Scientist: The starting design is a nanobody against a VapC9 PIN-like domain-containing protein from a Candidatus Woesearchaeota archaeon.

Target: MKRIILDTNTLLIPSQCRVDIFSELERVCLFPFEVFTISQAIKELGIILGSGKGKDHRAAALAIAMVKRSNIGIADSPPSLDADKALLAVGKEKDTIIATQDQELKRMLKKQGTPVITLRSKKYFILLNAPW

Starting binder: QVQLQESGGGLVQPGGSLRLSCSASGSVSGIVITGWYRQALGKQRELVANIISDDDIEYIDSVKGRFTISRDNAKNMVYLQMNSLKPEDTAVYFCNAVKIIFGDGTYLKDYWGQGTQVTVSS

Folding the sequences together gives this model.
């Protein structure tokens, strides 16, 4: 059973890019998987809700609604780490894939041998660095 | 803590109408979703309607066109207007709020009211 960990920006994709991320996960993941995020991502969404209005506020609210409706779990991560460091730490665990758009995070995940899911052309997911 | 109190349930004939009200009190800042769920006897609680923003209202298919969810933020009230009621709408209706809880690990927490009975009988 693989774990797919979504970062904050990936949670925002459905409202920002009109992409059904679960359909895309089903298409690229030819293996059983469960979907998670980290508490730091929920915190970042909450900060956007508290400080913003307009489209950023709405995108964050819809992302939280998606987390609840789709039963996206919260993976254990050290709460003192910032989001990028938490994703790197969680990404070292067995059977873990990180979904992110962040180029620097993708480079670091490649260095540590963590598979990555990323959005291309604002339309579709690809799976990178998978040893299988 | 958020406290939710429902009112407006009762007995009504098929085709009738009811308006449910839910008041929220306590620490209401940080609520991101409000909505209504229902639980018929012997069944699991199911979503009826959610409101995330004025533009993002969701209904289950069986109530679309008959039920309307709305919110009065000044009064911390959420409403469910139920028209053209059918026997299959008979259930206990629960108000729900989802709040972000910040702390050592941030998470989402559900709050529920005690429920109000809606009975539609011929």
């Amino acid at each position: 059973m693989k774990r797919i960990i979504l970062d904050t920006n990936t949670l925002l994709i459905p409202s920002q890019c009109r992409v059904d991320i679960f359909s895309e996960l089903e298409r690229v993941c030819l293996f059983p998987f469960e979907v998670f995020t980290i508490s730091q991502a929920i915190k970042e969404l909450g900060i956007i809700l508290g400080s913003g209005k307009g489209k950023d506020h709405r995108a964050a609210a819809l992302a939280i609604a998606m987390v609840k409706r789709s039963n996206i779990g919260i993976a254990d991560s050290p709460p003192s780490l910032d989001a990028d460091k938490a994703l790197l730490a969680v990404g070292k665990e067995k059977d873990t894939i990180i979904a992110t758009q962040d180029q620097e995070l993708k480079r670091m995940l490649k260095k540590q041998g963590t598979p990555v899911i990323t959005l291309r052309s604002k339309k579709y997911f690809i799976l990178l660095n998978a040893p299988w | 803590q958020v406290q939710l109190q429902e009112s407006g349930g009762g007995l009504v004939q098929p085709g009738g109408s009811l308006r449910l009200s839910c008041s929220a009190s306590g620490s209401v800042s940080g609520i991101v979703i409000t909505g209504w769920y229902r639980q018929a006897l012997g069944k699991q609680r199911e979503l009826v309607a959610n409101i995330i923003s004025d533009d993002d209202i969701e209904y289950i298919d069986s109530v679309k066109g008959r039920f309307t969810i709305s919110r009065d933020n000044a009064k911390n009230m959420v409403y469910l207007q139920m028209n053209s009621l059918k026997p299959e709408d008979t259930a206990v209706y629960f108000c729900n709020a989802v709040k972000i809880i910040f702390g050592d690990g941030t998470y989402l927490k559900d709050y529920w009211g005690q429920g109000t009975q809606v009975t539609v009988s011929s």

Numbering each chain sequentially, without an antibody scheme, how does it sit?

Colleague: Every structure and binding verdict here comes from computation, not measurement. The binder lies against a mostly helical surface. CDR1 touches target Leu49 and Ala65, CDR2 covers target Ala61, Leu62 and Ala65, and CDR3 reaches across target Ile42 and Ile64 to Pro79. Binder Asp56, Glu58 and Asp110 form salt bridges with target Arg58, Arg69 and Lys68, respectively.

Scientist: Call the best design so far the template. Does the I52L variant, in CDR2, bind more tightly?

Colleague: Yes, it is predicted to, and it becomes the template. Leucine keeps isoleucine's contacts with target Ala61, Leu62 and Ala65, while binder Asp54 gains packing against target Arg58 and Ala61. The different branching may seat the loop better.

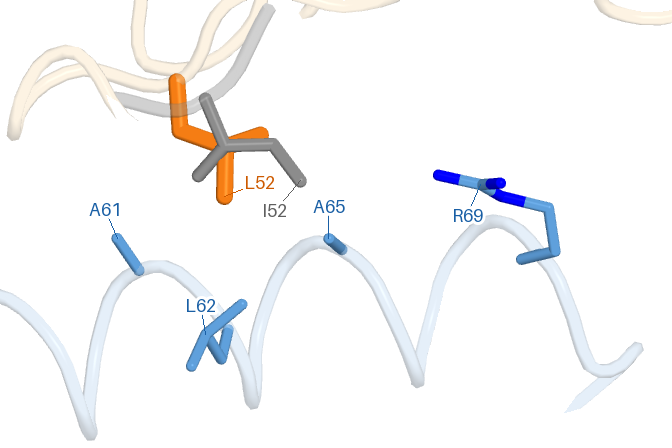
I52L beside target Ala61, Leu62 and Ala65, with the old side chain gray, the new orange and target residues blue. Dashes in these pictures mark polar contacts in a single prediction; the description keeps to bonds found in a majority of the models.

Scientist: What's the outcome of I33T in CDR1 with D104N and G105E in CDR3?

Colleague: A predicted reduction in binding. Binder Ile33 rests on target Ile64, Ala65 and Lys68, whereas the smaller, polar threonine finds no lasting contact. Binder Asn104 only grazes target Pro79, and binder Glu105 approaches the similarly charged target Asp76. Lost packing and repulsion could both contribute.

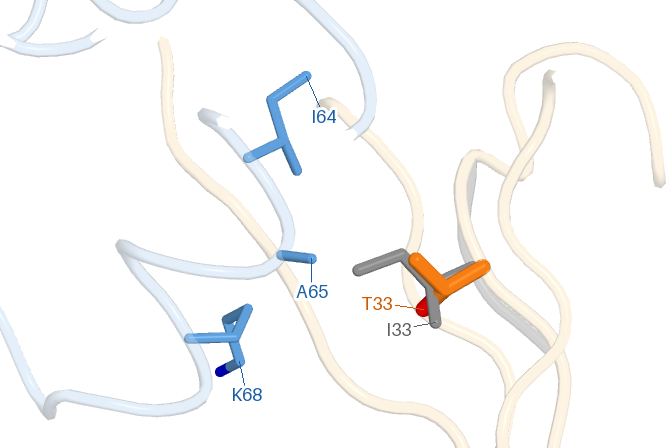
I33T with target Ile64, Ala65 and Lys68.

Scientist: What effect should D54R have, in CDR2?

Colleague: It is expected to diminish binding. Aspartate's packing on target Arg58 and Ala61 gives way to arginine's contact with target His57 and a hydrogen bond to the target Gly52 backbone. In this template, that seems a poor trade.

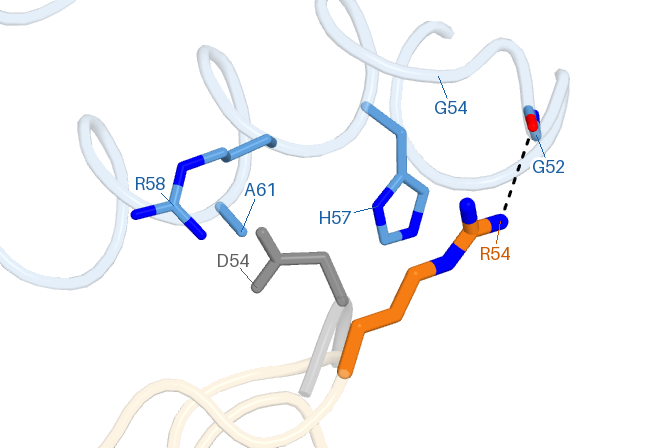
D54R with target Gly52, His57, Arg58 and Ala61.

Scientist: Is D110E, in CDR3, better, worse or a tie?

Colleague: Worse, as modelled. The longer glutamate keeps the salt bridge to target Lys68 and adds packing there. Binder Ile100 gains target Ile64, but binder Asp54 loses target Ala61 and binder Phe102 loses target Gly46. The extra length may disturb the fit.

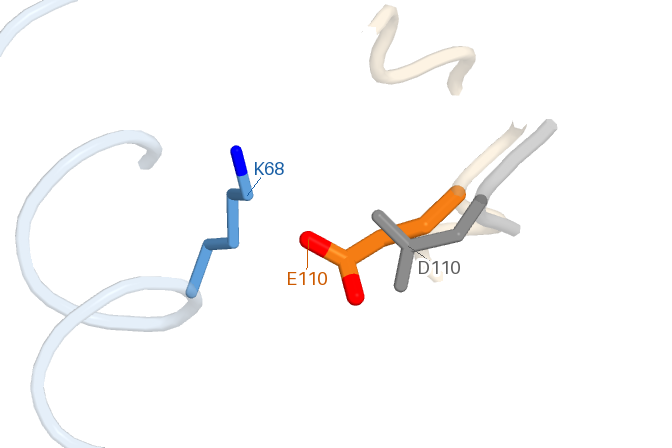
D110E with target Lys68.

Scientist: Does combining D56Q in CDR2 with F102S and T106Q in CDR3 tighten binding?

Colleague: No; predicted binding is far weaker. Neutral binder Gln56 touches target Arg58 and Leu62 but forfeits the salt bridge. Serine loses the phenyl ring's packing on target Lys43 and Gly46, and binder Gln106 keeps target Lys43 but loses Ile42. No single edit can be blamed.

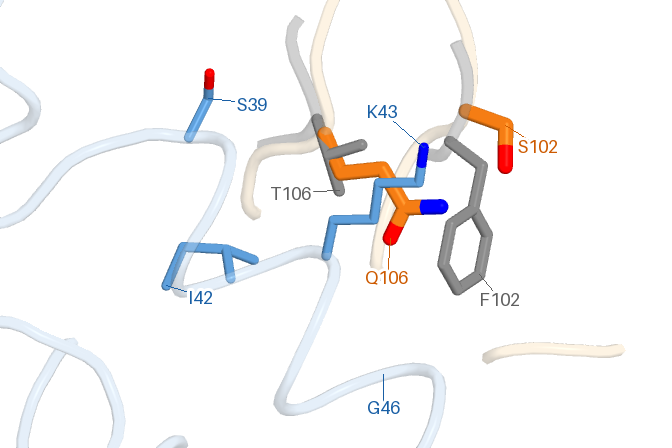
T106Q and F102S with target Ile42, Lys43 and Gly46.

Scientist: What comes of E58W, in CDR2?

Colleague: A drop in computed binding. Tryptophan lies against target Arg69, but that apparently cannot replace glutamate's salt bridge.

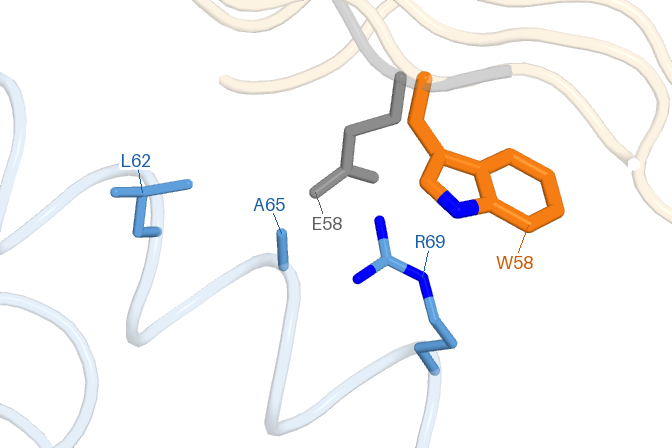
E58W with target Leu62, Ala65 and Arg69.

Scientist: What should I expect from V32A, L52V and G105N, one in each CDR?

Colleague: Diminished binding is expected. Binder Ala32 only brushes target Leu49, and the shorter binder Val52 misses target Ala65. Binder Asn105 stays peripheral. Despite gains elsewhere, binder Ser53 loses its hydrogen bond to target His57 and binder Asp54 loses its packing, suggesting a looser CDR2.

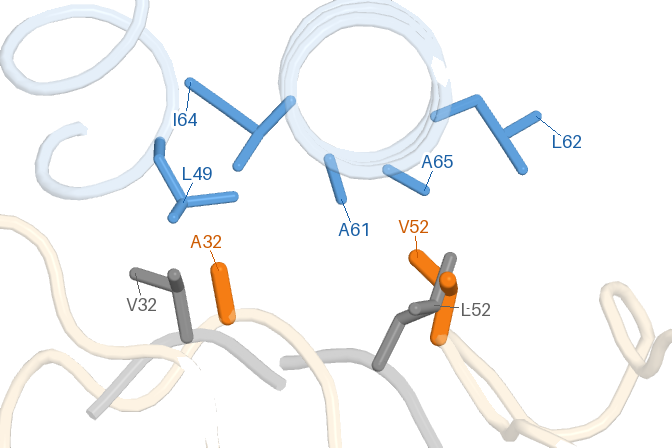
L52V and V32A with target Leu49, Ala61, Leu62 and Ala65.

Scientist: How would you tag D104P, in CDR3?

Colleague: Better, by prediction, so it joins the template. Proline rests on target Pro79 just as aspartate does, so the contacts don't explain the gain. Its nonpolar ring might suit that neighbor or stiffen the loop.

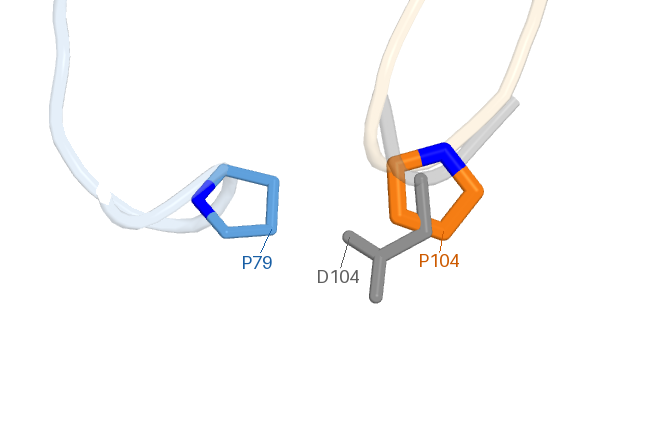
D104P with target Pro79.

Scientist: Does the variant with D54R, Y107R and D110E bind more tightly?

Colleague: No; modelled binding is much weaker. Binder Asp54 packs against and forms a salt bridge with target Arg58 in this template, whereas arginine finds no stable partner. Binder position 107 only skims target Ile42 either way, and binder Glu110 keeps the bridge to target Lys68, although that edit is unfavorable alone.

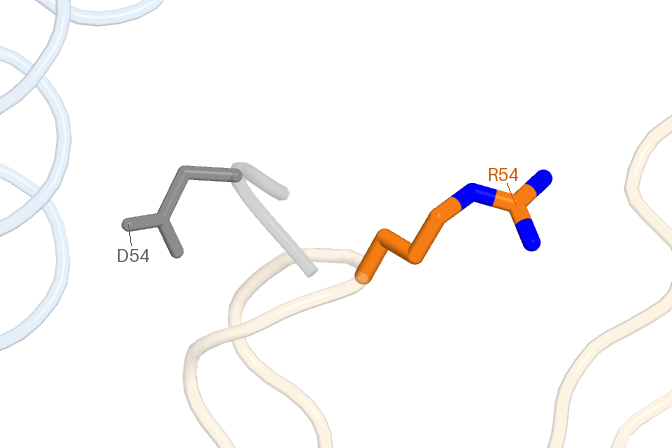
D54R, with the old binder laid onto the new pose.

Scientist: What's the outcome of L52N with the CDR3 edits I100T and L108I?

Colleague: A large predicted reduction. The variant cannot be placed reliably, so its contacts are unknown. In the template, binder Leu108 covers target Ile42, Ile64, Val67 and Lys68, with binder Ile100 lightly touching nearby. Reshaping that leucine while making positions 52 and 100 polar plausibly spoils the hydrophobic fit.

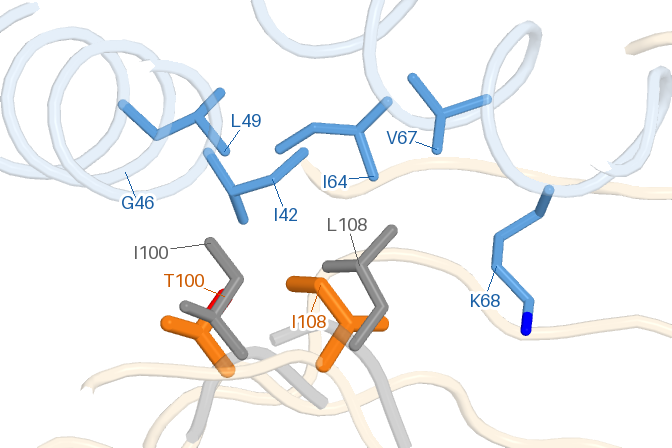
L108I and I100T laid onto the earlier pose, with target Ile42, Ile64 and Val67.

Scientist: What does D110E alone do, now that the template has Pro104?

Colleague: It is again expected to weaken binding. The salt bridge to target Lys68 persists with added packing, and binder Asp54 gains target His57. These contacts don't explain the decline, but both templates favor the shorter acid.

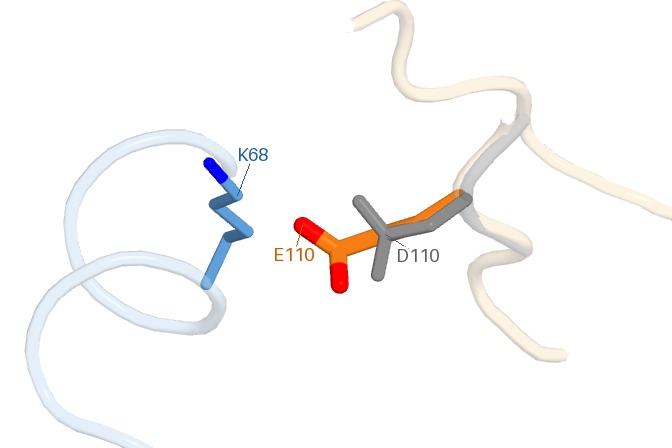
D110E beside target Lys68.

Scientist: Better, worse or tie for V32W, E58T and I100W?

Colleague: Far worse in the prediction, with no dependable binding orientation. Threonine removes the charge that pairs with target Arg69, and the tryptophans may crowd the surface around target Leu49 and Ile64.

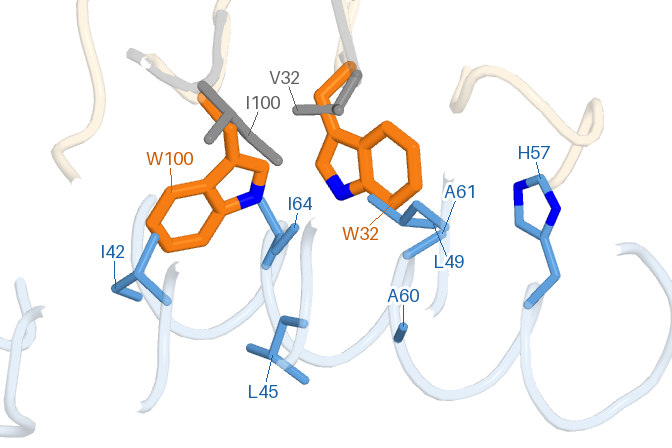
V32W and I100W laid onto the earlier pose, with target Leu49 and Ile64.

Scientist: Do I33V, S53N and G105E together give tighter binding?

Colleague: No; it is predicted to be far weaker. Binder Val33 keeps target Ala65 but loses Ile64, and binder Asn53 loses serine's hydrogen bond to target His57. Binder Glu105 takes over from Pro104 against target Pro79, while binder Asp54 loses its salt bridge. The damage may be spread across the loops.

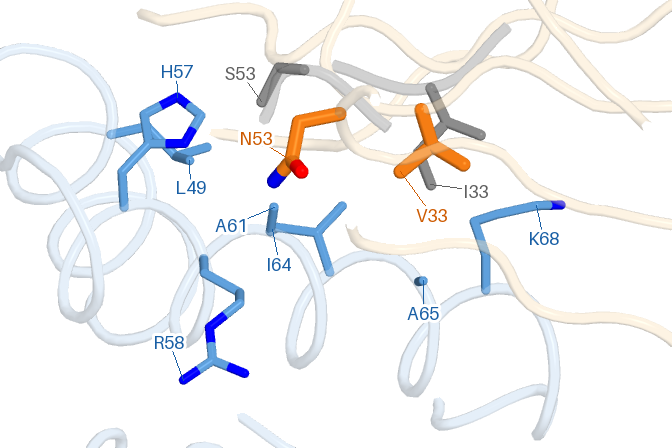
I33V and S53N with target His57, Ile64 and Ala65.

Scientist: What results from S53G, D54R and D56V, all in CDR2?

Colleague: A predicted improvement, and all three enter the template. Serine's hydrogen bond and binder Asp54's salt bridge disappear, as does binder Phe102's contact with target Gly46. However, binder Arg54 hydrogen-bonds to the target Gly52 backbone, lies against target His57 and bonds to it through its own backbone. Binder Val56 settles on target Arg58 and Ala61, where aspartate made only light contact. Since D54R alone is unfavorable in an earlier template, glycine's flexibility or valine's packing may help accommodate it.

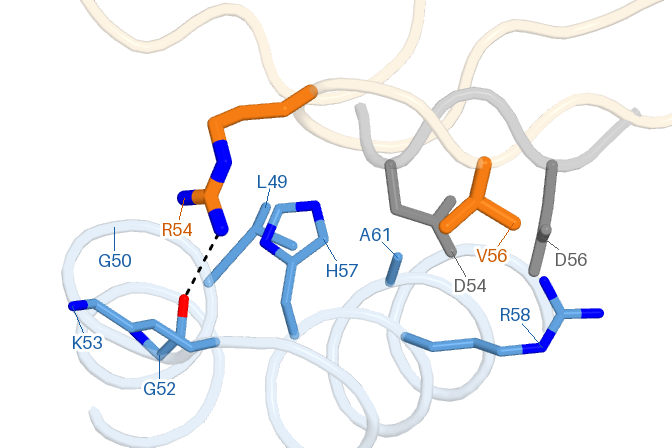
D54R and D56V with target Gly52, His57, Arg58 and Ala61.

Scientist: What is the expected effect of G30N and V32A in CDR1 with D55N in CDR2?

Colleague: They are expected to enhance binding and are carried forward. Binder position 32 trades target Leu49 for Ile64, and binder Phe102 regains target Gly46. Binder position 30 still lacks a steady partner, and 55 still only grazes target His57. These small shifts don't reveal which edit helps.

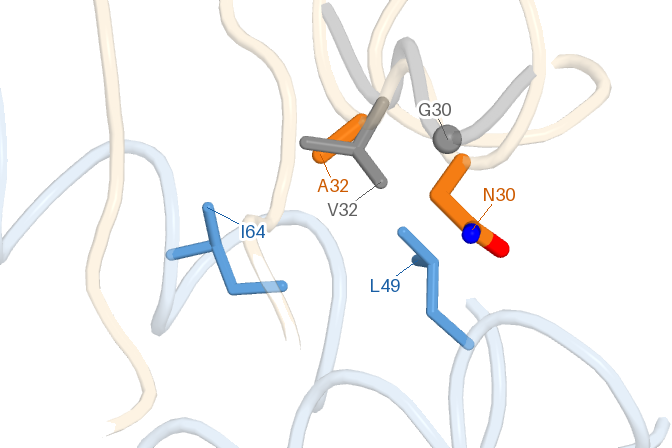
V32A and G30N with target Leu49 and Ile64.

Scientist: Which tag fits V98Y, in CDR3?

Colleague: Roughly a tie, as computed, so the template keeps valine. Tyrosine retains target Lys68 and adds Ile64, while binder Tyr37 and Asn96 gain hydrogen bonds to that lysine. But binder Leu108 loses both of those target residues, so gains and losses may cancel.

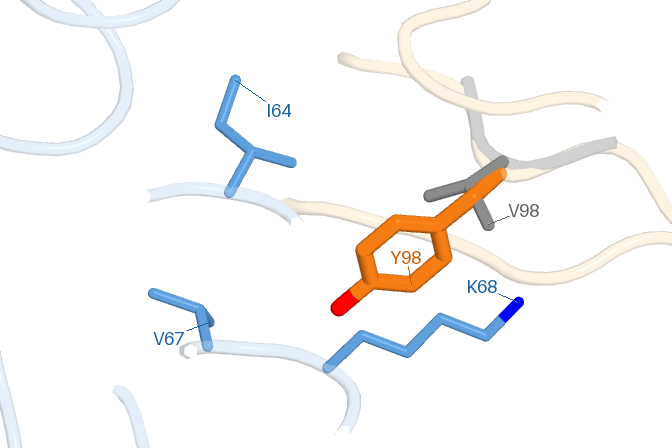
V98Y with target Ile64, Val67 and Lys68.

Scientist: Which design is best overall?

Colleague: The one carrying G30N, V32A, I52L, S53G, D54R, D55N, D56V and D104P. It is predicted to bind far better than the start, with a confidently modelled interface.

Final binder: QVQLQESGGGLVQPGGSLRLSCSASGSVSNIAITGWYRQALGKQRELVANILGRNVIEYIDSVKGRFTISRDNAKNMVYLQMNSLKPEDTAVYFCNAVKIIFGPGTYLKDYWGQGTQVTVSS

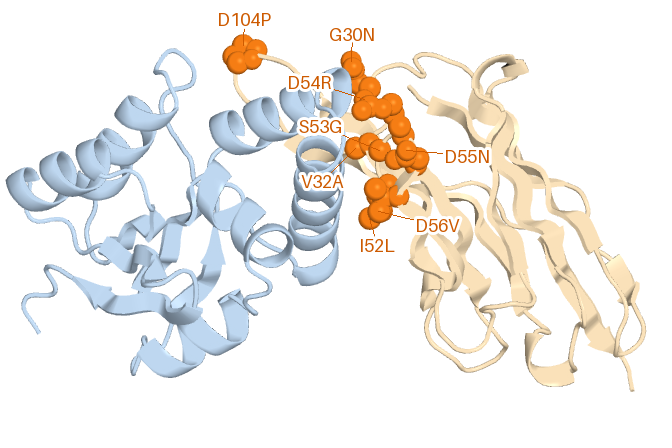
The final complex, with the target pale blue, the binder pale orange and changed side chains as orange spheres.

Scientist: So what does this target want from a binder?

Colleague: The predictions favor aliphatic side chains against its helices: binder Ile33, Leu52 and Leu108 cover target Ile42 and the patch from Ala61 to Val67. Binder Phe102 and Thr106 extend the packing around target Lys43, and binder Pro104 suits target Pro79. Acids are favored opposite target Arg69 and Lys68, specifically binder Glu58 and Asp110. Binder Arg54 reaches the target backbone at Leu49 and Gly52, but is favored only alongside Gly53 and Val56.

The predictions argue against lengthening binder Asp110 or swapping Glu58 for tryptophan. Less certainly, because those edits come in groups, they discourage smaller or polar residues at binder positions 33, 52 and 102, tryptophans at 32 and 100, and glutamate at 105.